# Nanobody swaps against a HicA family toxin

The target is a type II toxin-antitoxin system HicA family toxin from Euryarchaeota: MNRRETYEHLKHNPKNVRFKDLCRAAETFGFRRKGGKGSHTVYVRDGIPDILNFQNVKEKAKPYQVRQLLKIIEHYTLLVDEDAT

The starting binder is a nanobody, numbered sequentially like the target: QVQLVESGGGLVQPGGSLRLSCVASGFSISGDDNIAVGWFRQAPGKEREGLSLIADFGGGYTSYSDSVKGRFTISRDNAKNTVYLQMNSLKPEDTAVYYCVARLWDDDEFYEYWGQGTQVTVSS

Predicted starting complex, target first:
Amino acid sequence: MNRRETYEHLKHNPKNVRFKDLCRAAETFGFRRKGGKGSHTVYVRDGIPDILNFQNVKEKAKPYQVRQLLKIIEHYTLLVDEDAT
Amino acid sequence: QVQLVESGGGLVQPGGSLRLSCVASGFSISGDDNIAVGWFRQAPGKEREGLSLIADFGGGYTSYSDSVKGRFTISRDNAKNTVYLQMNSLKPEDTAVYYCVARLWDDDEFYEYWGQGTQVTVSS
Repeated sequence: MNRRETYEHLKHNPKNVRFKDLCRAAETFGFRRKGGKGSHTVYVRDGIPDILNFQNVKEKAKPYQVRQLLKIIEHYTLLVDEDAT
Repeated sequence: QVQLVESGGGLVQPGGSLRLSCVASGFSISGDDNIAVGWFRQAPGKEREGLSLIADFGGGYTSYSDSVKGRFTISRDNAKNTVYLQMNSLKPEDTAVYYCVARLWDDDEFYEYWGQGTQVTVSS
């Protein structure tokens, strides 16, 4: 799934996103896993002074964490670079 | 109760420097992988812009936006529970209100705290 498709999928239904899919989405947008503690998994990206901190709750992502990724994608305009052919 | 208090803003000429301070109370800025502290700014008529953050994440992590990388340096003094932003080579475009922001995660909740902001004006 490319960045546009990933963004549209998350935006359509942020309340029903699997934890693994949220992590994969972050990686699709250039974030890398930095670590985590307890139930948390942390993603970072150089040049973006913000953090994604995700929880696995019975294989689901918390909706606010999905919305945090959406906000970062929109704020930093991360769709522009990858839509070019 | 969590509080963040910024200081160190003011008027400076282009090319000048300022050091902002953010004193935290009600939590420790270090010693836990679920805490990050950083700086945002907002210029008149613009959206808030993230600048830098510092966290412990597995032995330390800092990041910078491309707009300030190489000019601004985030640091902290854990004994004073204080985060700093050293701003060098200031430009008129850096004129904004600068906010200290703390983000705290626990197992069930996410918390975000903002200071009141400090004005930085870069003008000849």

All structures here are computed, so every effect on binding is a prediction rather than a measurement.

## Lysine in place of Arg103, leucine in place of Phe110

In the binder's CDR3 loop, Arg103 forms a salt bridge with target Asp50, and Phe110 lies against target Tyr64 and Gln68. What do lysine and leucine change?

Prediction: Computed binding goes up, and this variant becomes the working design. Both positions keep their partners. Binder Tyr61 gains target Ile51 and the binder's Asp106 backbone bonds to target Tyr64, while binder Phe57 leaves target Lys34. Smaller side chains of similar character may fit better, though neither swap can be credited alone.

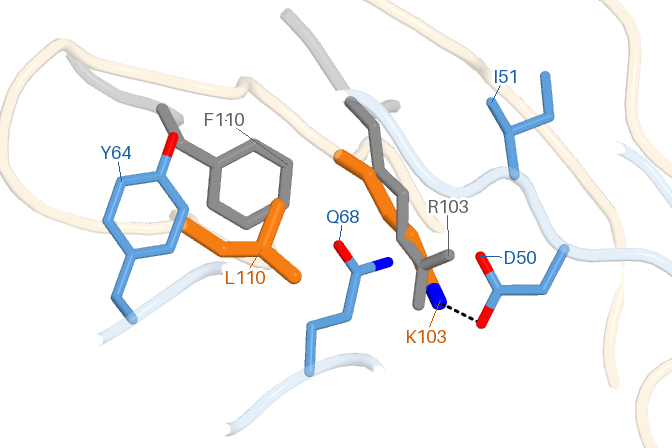
Lysine in place of Arg103 and leucine in place of Phe110, with old side chains gray, new ones orange, and target Asp50, Ile51, Tyr64 and Gln68 blue. The close-ups each come from a single predicted structure, whose polar contacts are dashed; the discussion ignores those that don't recur across predictions.

## Glutamate in place of Trp105, glycine in place of Glu109

Trp105 touches target Ile51 and Asn53 and hydrogen-bonds to Gln68, while Glu109 grazes target Tyr64. How does this CDR3 pair of swaps fare?

Prediction: It comes out far behind. Glu105 retains only Asn53, Gly109 has no lasting contact, and binder Asp106 loses its backbone bond. Glycine may loosen the loop, but this variant alone cannot separate the swaps.

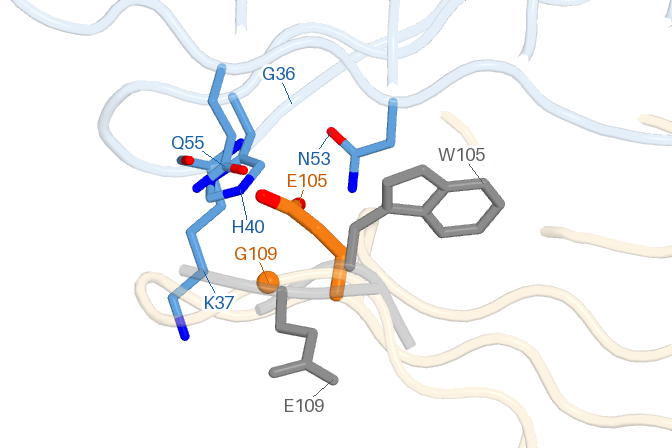
Glutamate in place of Trp105 and glycine in place of Glu109 near target His40 and Asn53, with the old binder overlaid on the new pose.

## Tyrosine in place of Phe57

Phe57 in CDR2 rests on target Val42 and Ile51. What happens when its ring gains a hydroxyl?

Prediction: The swap is disfavored by the calculation. Both contacts persist, and binder Tyr64 and Lys69 gain target Gly47 and Asp46, respectively, but Trp105 loses its bond to target Gln68. A hydroxyl may be costly beside this nonpolar patch.

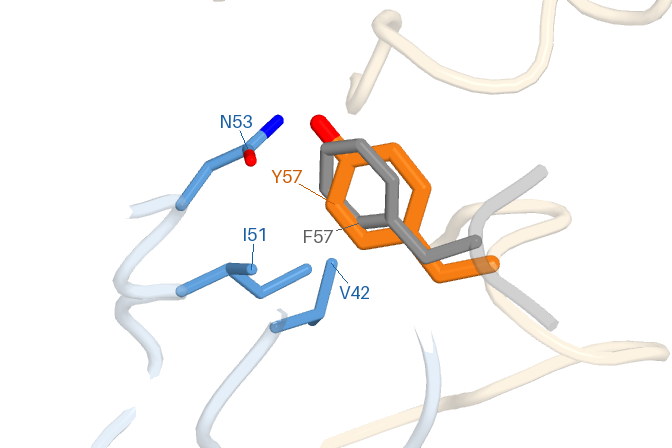
Tyrosine in place of Phe57, with target Val42, Ile51 and Asn53.

## Alanine in place of Trp105

What if the CDR3 indole that meets target Ile51, Asn53 and Gln68 is cut back to a methyl group?

Prediction: Computed binding goes down sharply. Ala105 makes no stable contact, and binder Tyr61 loses target Ile51. Alanine probably offers too little for either packing or polar bonding.

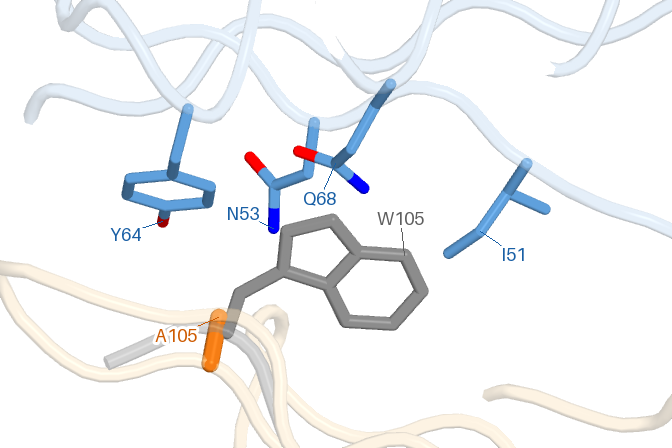
Alanine in place of Trp105, with target Ile51, Asn53, Tyr64 and Gln68.

## Tyrosine in place of Gly58

Gly58 in CDR2 only brushes target Lys34. What does a large ring do here?

Prediction: It is predicted to diminish binding, although Tyr58 reaches target Gly35, Gly36, Lys37 and Val42, and the binder's Gly60 backbone bonds to Lys34. These gains do not explain the result; the loop may need glycine's flexibility.

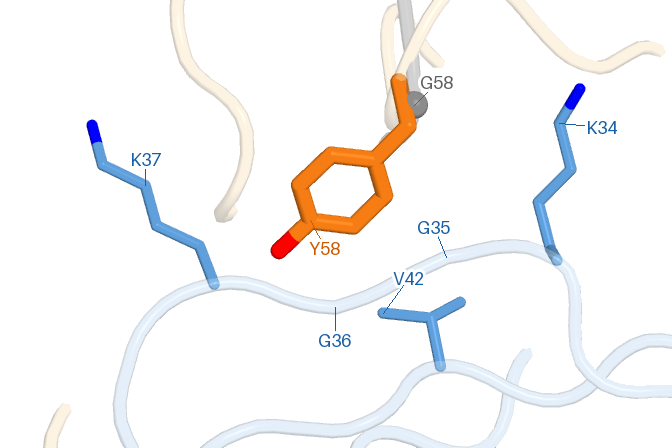
Tyrosine in place of Gly58, with target Lys34 through Lys37 and Val42.

## Tryptophan in place of Tyr61, tyrosine in place of Lys103

Tyr61 in CDR2 contacts target Lys34, Val44 and Ile51, and Lys103 in CDR3 pairs with target Asp50. How do bulkier residues fare?

Prediction: The variant is strongly disfavored and has no reliable modelled placement. Extra bulk, the lost positive charge or both could be responsible.

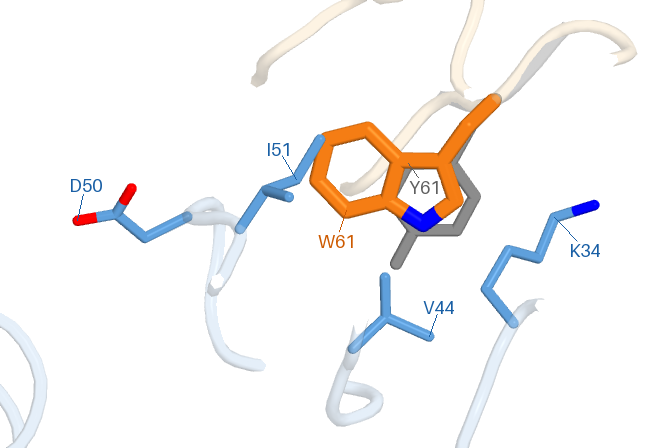
Tryptophan in place of Tyr61, overlaid on the earlier pose, with target Lys34, Val44, Asp50 and Ile51.

## Phenylalanine in place of Leu104, glutamate in place of Trp105

Leu104 has no regular target partner, whereas Trp105 meets target Ile51, Asn53 and Gln68. What follows from swapping these CDR3 neighbors together?

Prediction: Computed binding goes far down. Glu105 hydrogen-bonds to target His40, Tyr64 and Gln65, Phe104 finds no partner, and binder Asp106 loses its backbone bond. The pair may reshape the loop unfavorably.

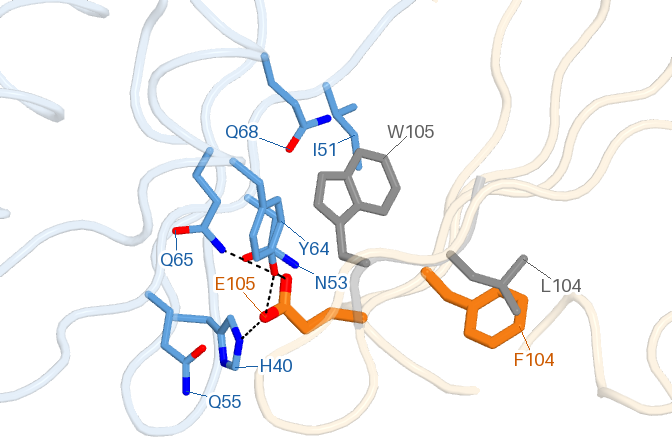
Phenylalanine in place of Leu104 and glutamate in place of Trp105, with target residues including His40, Tyr64 and Gln65.

## Tryptophan in place of Asp106

Asp106 in CDR3 hydrogen-bonds to target Tyr64 through its backbone. What is the effect of an indole side chain?

Prediction: This variant comes out behind. Trp106 has no persistent contact, and binder Tyr61, Trp105 and Asp107 each lose one, although binder Asp108 gains bonds to target Gln55 and Lys62. The bulk seems to rearrange the loop.

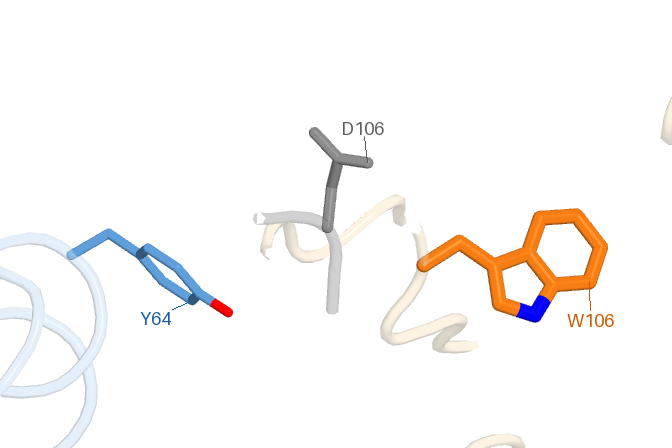
Tryptophan in place of Asp106, with target Tyr64.

## Asparagine in place of Asp106

What if the same aspartate, backbone-bonded to target Tyr64, keeps its size but loses its charge?

Prediction: The calculation disfavors asparagine. The contacts are unchanged and offer no explanation, though the negative charge may help at longer range against this lysine-rich target.

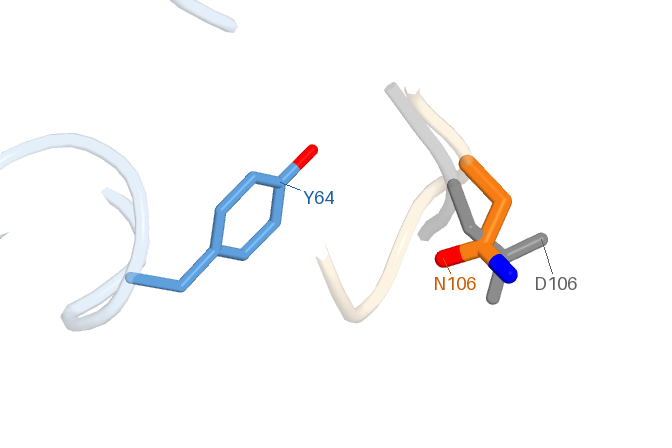
Asparagine in place of Asp106, beside target Tyr64.

## Glutamate in place of Gly58, histidine in place of Tyr61

Gly58 skims target Lys34, and Tyr61 leans on target Lys34, Val44 and Ile51. How do these two CDR2 swaps affect binding?

Prediction: Computed binding goes down. Glu58 touches target Lys34 and Gly35 without forming a salt bridge, and His61 keeps only Val44. Reduced ring packing or the loss of glycine could account for it.

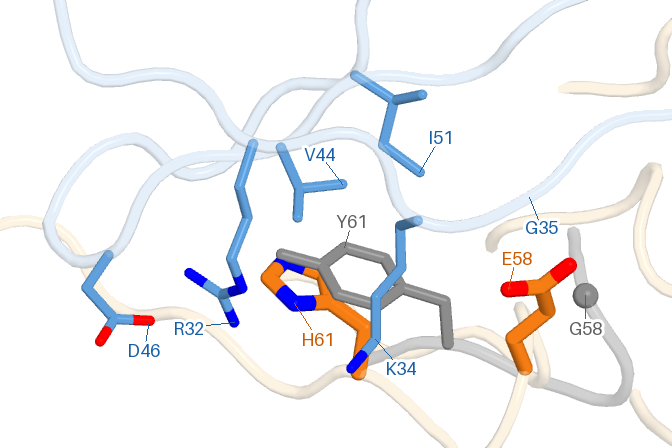
Glutamate in place of Gly58 and histidine in place of Tyr61, with target residues including Lys34, Gly35, Val44 and Ile51.

## Histidine in place of Lys103

Lys103 links CDR3 to target Asp50 through a salt bridge. How does histidine compare?

Prediction: Histidine is predicted to diminish binding. The bridge disappears and binder Leu53 and Tyr61 lose target Ile51, despite new contacts elsewhere with target Lys34 and His40. Shorter and mostly neutral, histidine is probably a poor partner for Asp50.

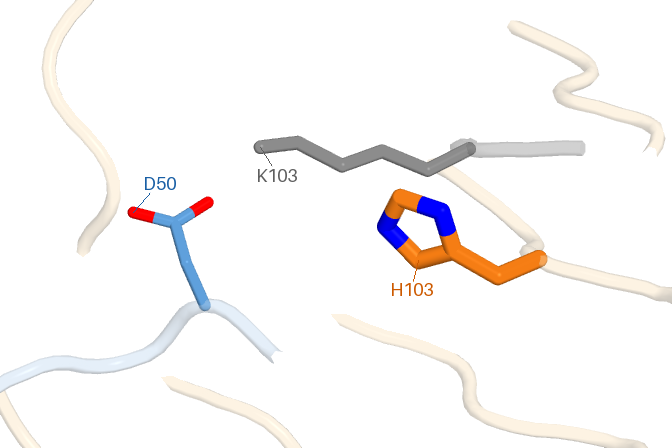
Histidine in place of Lys103, with target Asp50.

## Glutamate in place of Trp105

Trp105 sits against target Ile51 and Asn53 and bonds to Gln68. What does glutamate do as the only swap?

Prediction: It comes out far ahead, and this variant becomes the working design. Glu105 forms a salt bridge with target Lys62 and both touches and hydrogen-bonds to target Tyr64. Binder Phe57 gains target Asn53, binder Ser63 bonds to the target's Pro49 backbone, and binder Tyr61 trades target Val44 for Val42.

The new charge pair plausibly outweighs the backbone bonds lost by binder Asp106 and Asp107. The earlier Glu105 variants lack this bridge, suggesting that Gly109 and Phe104 each keep the loop from presenting glutamate to Lys62.

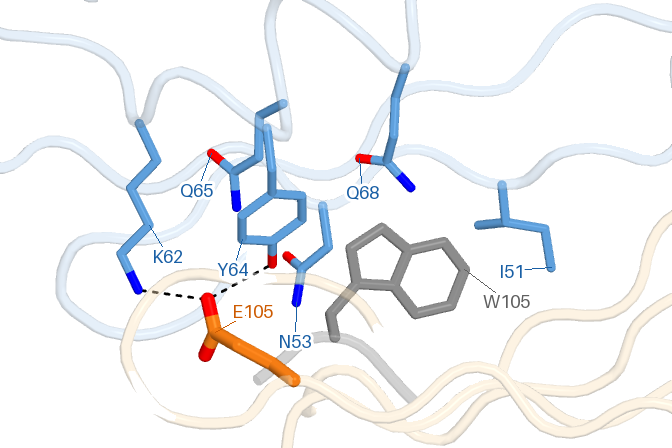
Glutamate in place of Trp105, with target residues including Ile51, Asn53, Lys62 and Tyr64.

## Leucine in place of Phe57, tyrosine in place of Gly58

Phe57 now covers target Val42, Ile51 and Asn53, while Gly58 lightly touches target Lys37. What if the aromatic ring moves one position along CDR2?

Prediction: Computed binding goes down steeply. Tyr58 meets target Lys37, His40 and Val42, but Leu57 holds no steady contact. Binder Asn34 and Lys103 lose their links to target Asn53 and Asp50. The new ring apparently cannot replace the original arrangement.

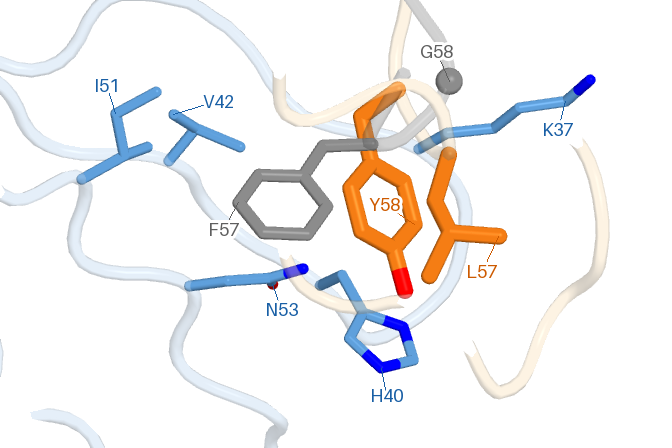
Leucine in place of Phe57 and tyrosine in place of Gly58, with target Lys37, His40, Val42, Ile51 and Asn53.

## Aspartate in place of Glu112

Glu112 in CDR3 has no consistent contact with the target. What does shortening it by one carbon do?

Prediction: The swap is heavily disfavored. Asp112 also lacks a partner, yet contacts elsewhere with target Gly47 and Ile51 are lost, along with the salt bridge to Asp50. Binder Asp106 and Asp107 gain bonds to target Tyr64 and Gln68. An indirect effect on loop shape seems likely.

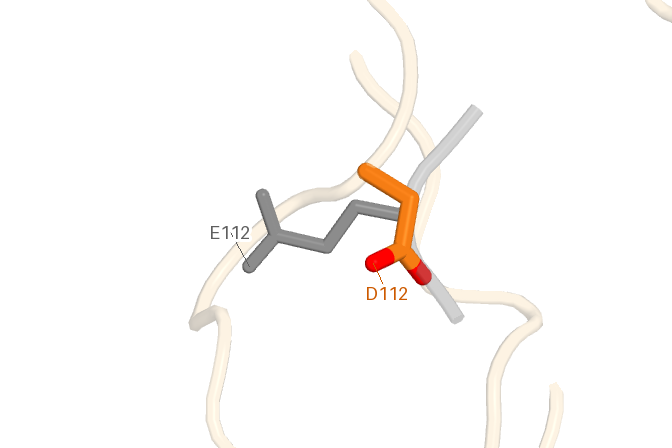
Aspartate in place of Glu112, with no target residue near enough to draw.

## Aspartate in place of Gly58, isoleucine in place of Leu110

Gly58 in CDR2 grazes target Lys37, and Leu110 in CDR3 rests against target Tyr64 and Gln68. How does the variant fare?

Prediction: It falls far behind in the prediction, with no dependable pose from which to read contacts. Losing glycine or branching closer to the backbone might strain the respective loop.

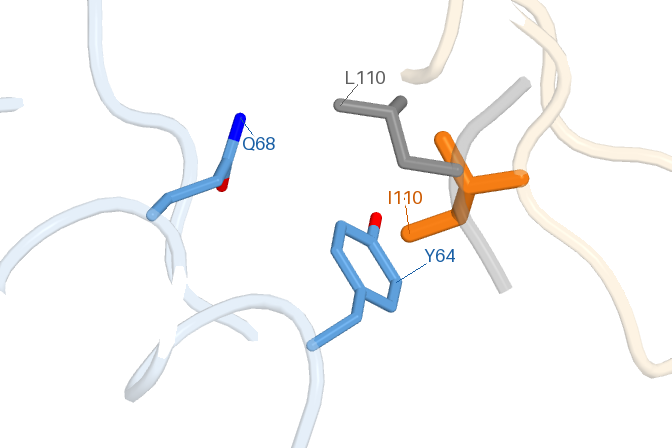
Isoleucine in place of Leu110, overlaid on the earlier pose, with target Tyr64 and Gln68.

## Aspartate in place of Glu105

Glu105 engages target Lys62 and Tyr64 from CDR3. What happens with the same charge on a shorter side chain?

Prediction: Aspartate is predicted to diminish binding greatly. The pose shifts, and Asp105 bonds to target Asn53 instead, which binder Asn34 and Phe57 both lose. Glutamate's extra length appears necessary to reach Lys62.

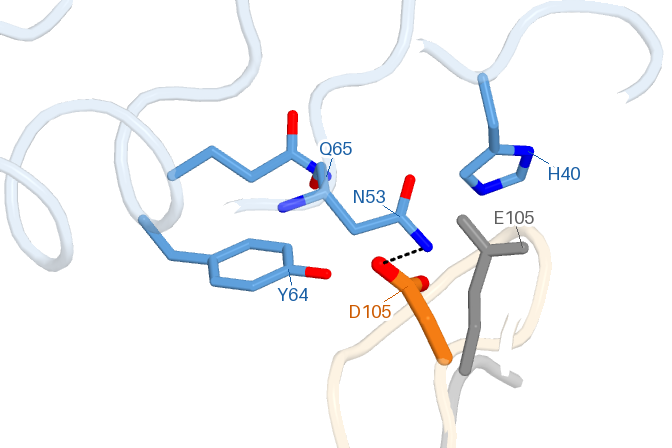
Aspartate in place of Glu105 near target His40, Asn53, Tyr64 and Gln65, with the old binder overlaid on the new pose.

## Leucine in place of Phe57

Phe57 spans target Val42, Ile51 and Asn53. What does leucine do when the rest of CDR2 is unchanged?

Prediction: Computed binding goes down markedly. Leu57 keeps Val42 and Ile51 but trades Asn53 for target Lys34. Binder Tyr61 slips from target Val42 to Val44, and binder Ser63 loses target Pro49. The flat ring may seat this region in a way leucine cannot.

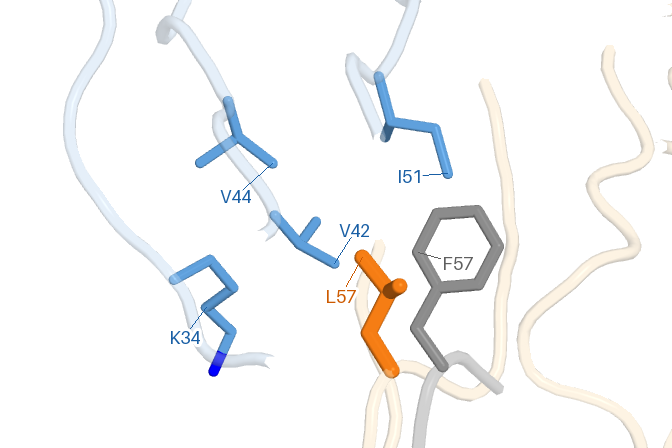
Leucine in place of Phe57 near target Lys34, Val42, Val44 and Ile51, with the old binder overlaid on the new pose.

## Isoleucine in place of Leu53

Leu53 in CDR2 nestles against target Pro49, Asp50 and Ile51. How does its isomer compare?

Prediction: The calculation strongly disfavors it. Ile53 loses Ile51, which binder Ala36 now touches. Binder Phe57 and Tyr61 lose target Asn53 and Val42, and binder Ser63 loses its bond to Pro49. The altered branching probably disturbs closely fitted packing.

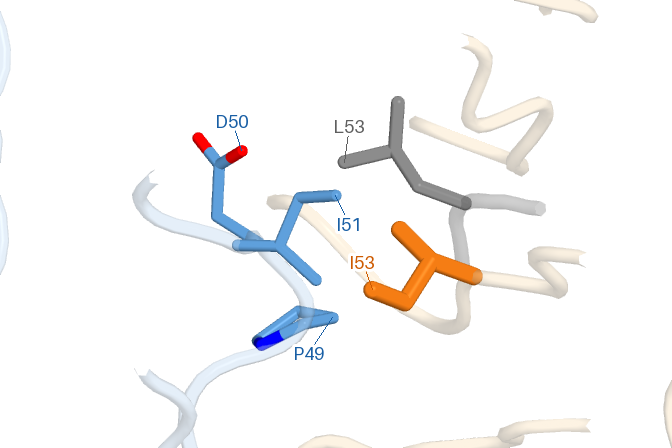
Isoleucine in place of Leu53, with target Pro49, Asp50 and Ile51.

## What does this target want from a binder?

The best design carries lysine in place of Arg103, glutamate in place of Trp105 and leucine in place of Phe110, and comes out far ahead of the start in the prediction: QVQLVESGGGLVQPGGSLRLSCVASGFSISGDDNIAVGWFRQAPGKEREGLSLIADFGGGYTSYSDSVKGRFTISRDNAKNTVYLQMNSLKPEDTAVYYCVAKLEDDDELYEYWGQGTQVTVSS

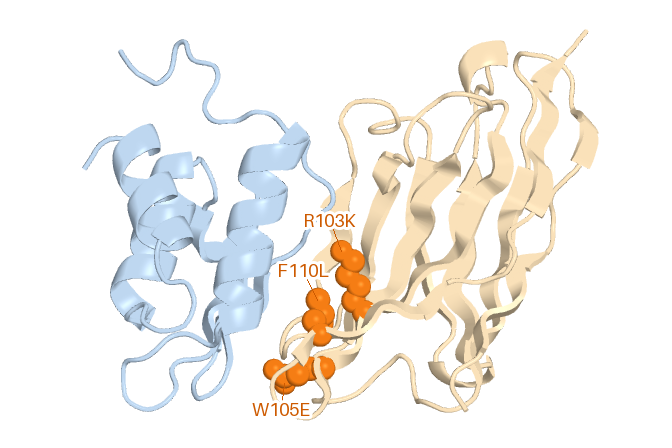
The final complex, with the target pale blue, the binder pale orange and side chains that differ from the start as orange spheres.

The predictions favor closely fitted packing around target Val42, Pro49 and Ile51, supplied by binder leucine at 53, phenylalanine at 57 and tyrosine at 61. In the confidently modelled final interface, framework Ser63, Ser65, Asp66 and Lys69 add contacts along the target loop from Asp46 to Ile51, and binder Asn34 bonds to target Asn53.

In CDR3, they favor complementary charges with enough reach: Lys103 for target Asp50, Glu105 and Asp108 for target Lys62, and Glu109 for target Arg67. Binder Leu110 adds packing against target Tyr64 and Gln68.

The calculations argue against replacing binder Gly58 or Asp106, shortening Glu105, removing the charge at 103, or reshaping Leu53 and Phe57. They also disfavor aspartate at 112 and pairing Glu105 with Phe104 or Gly109. Similar side chains are not always interchangeable here, and a swap predicted to help alone can be masked by its companion.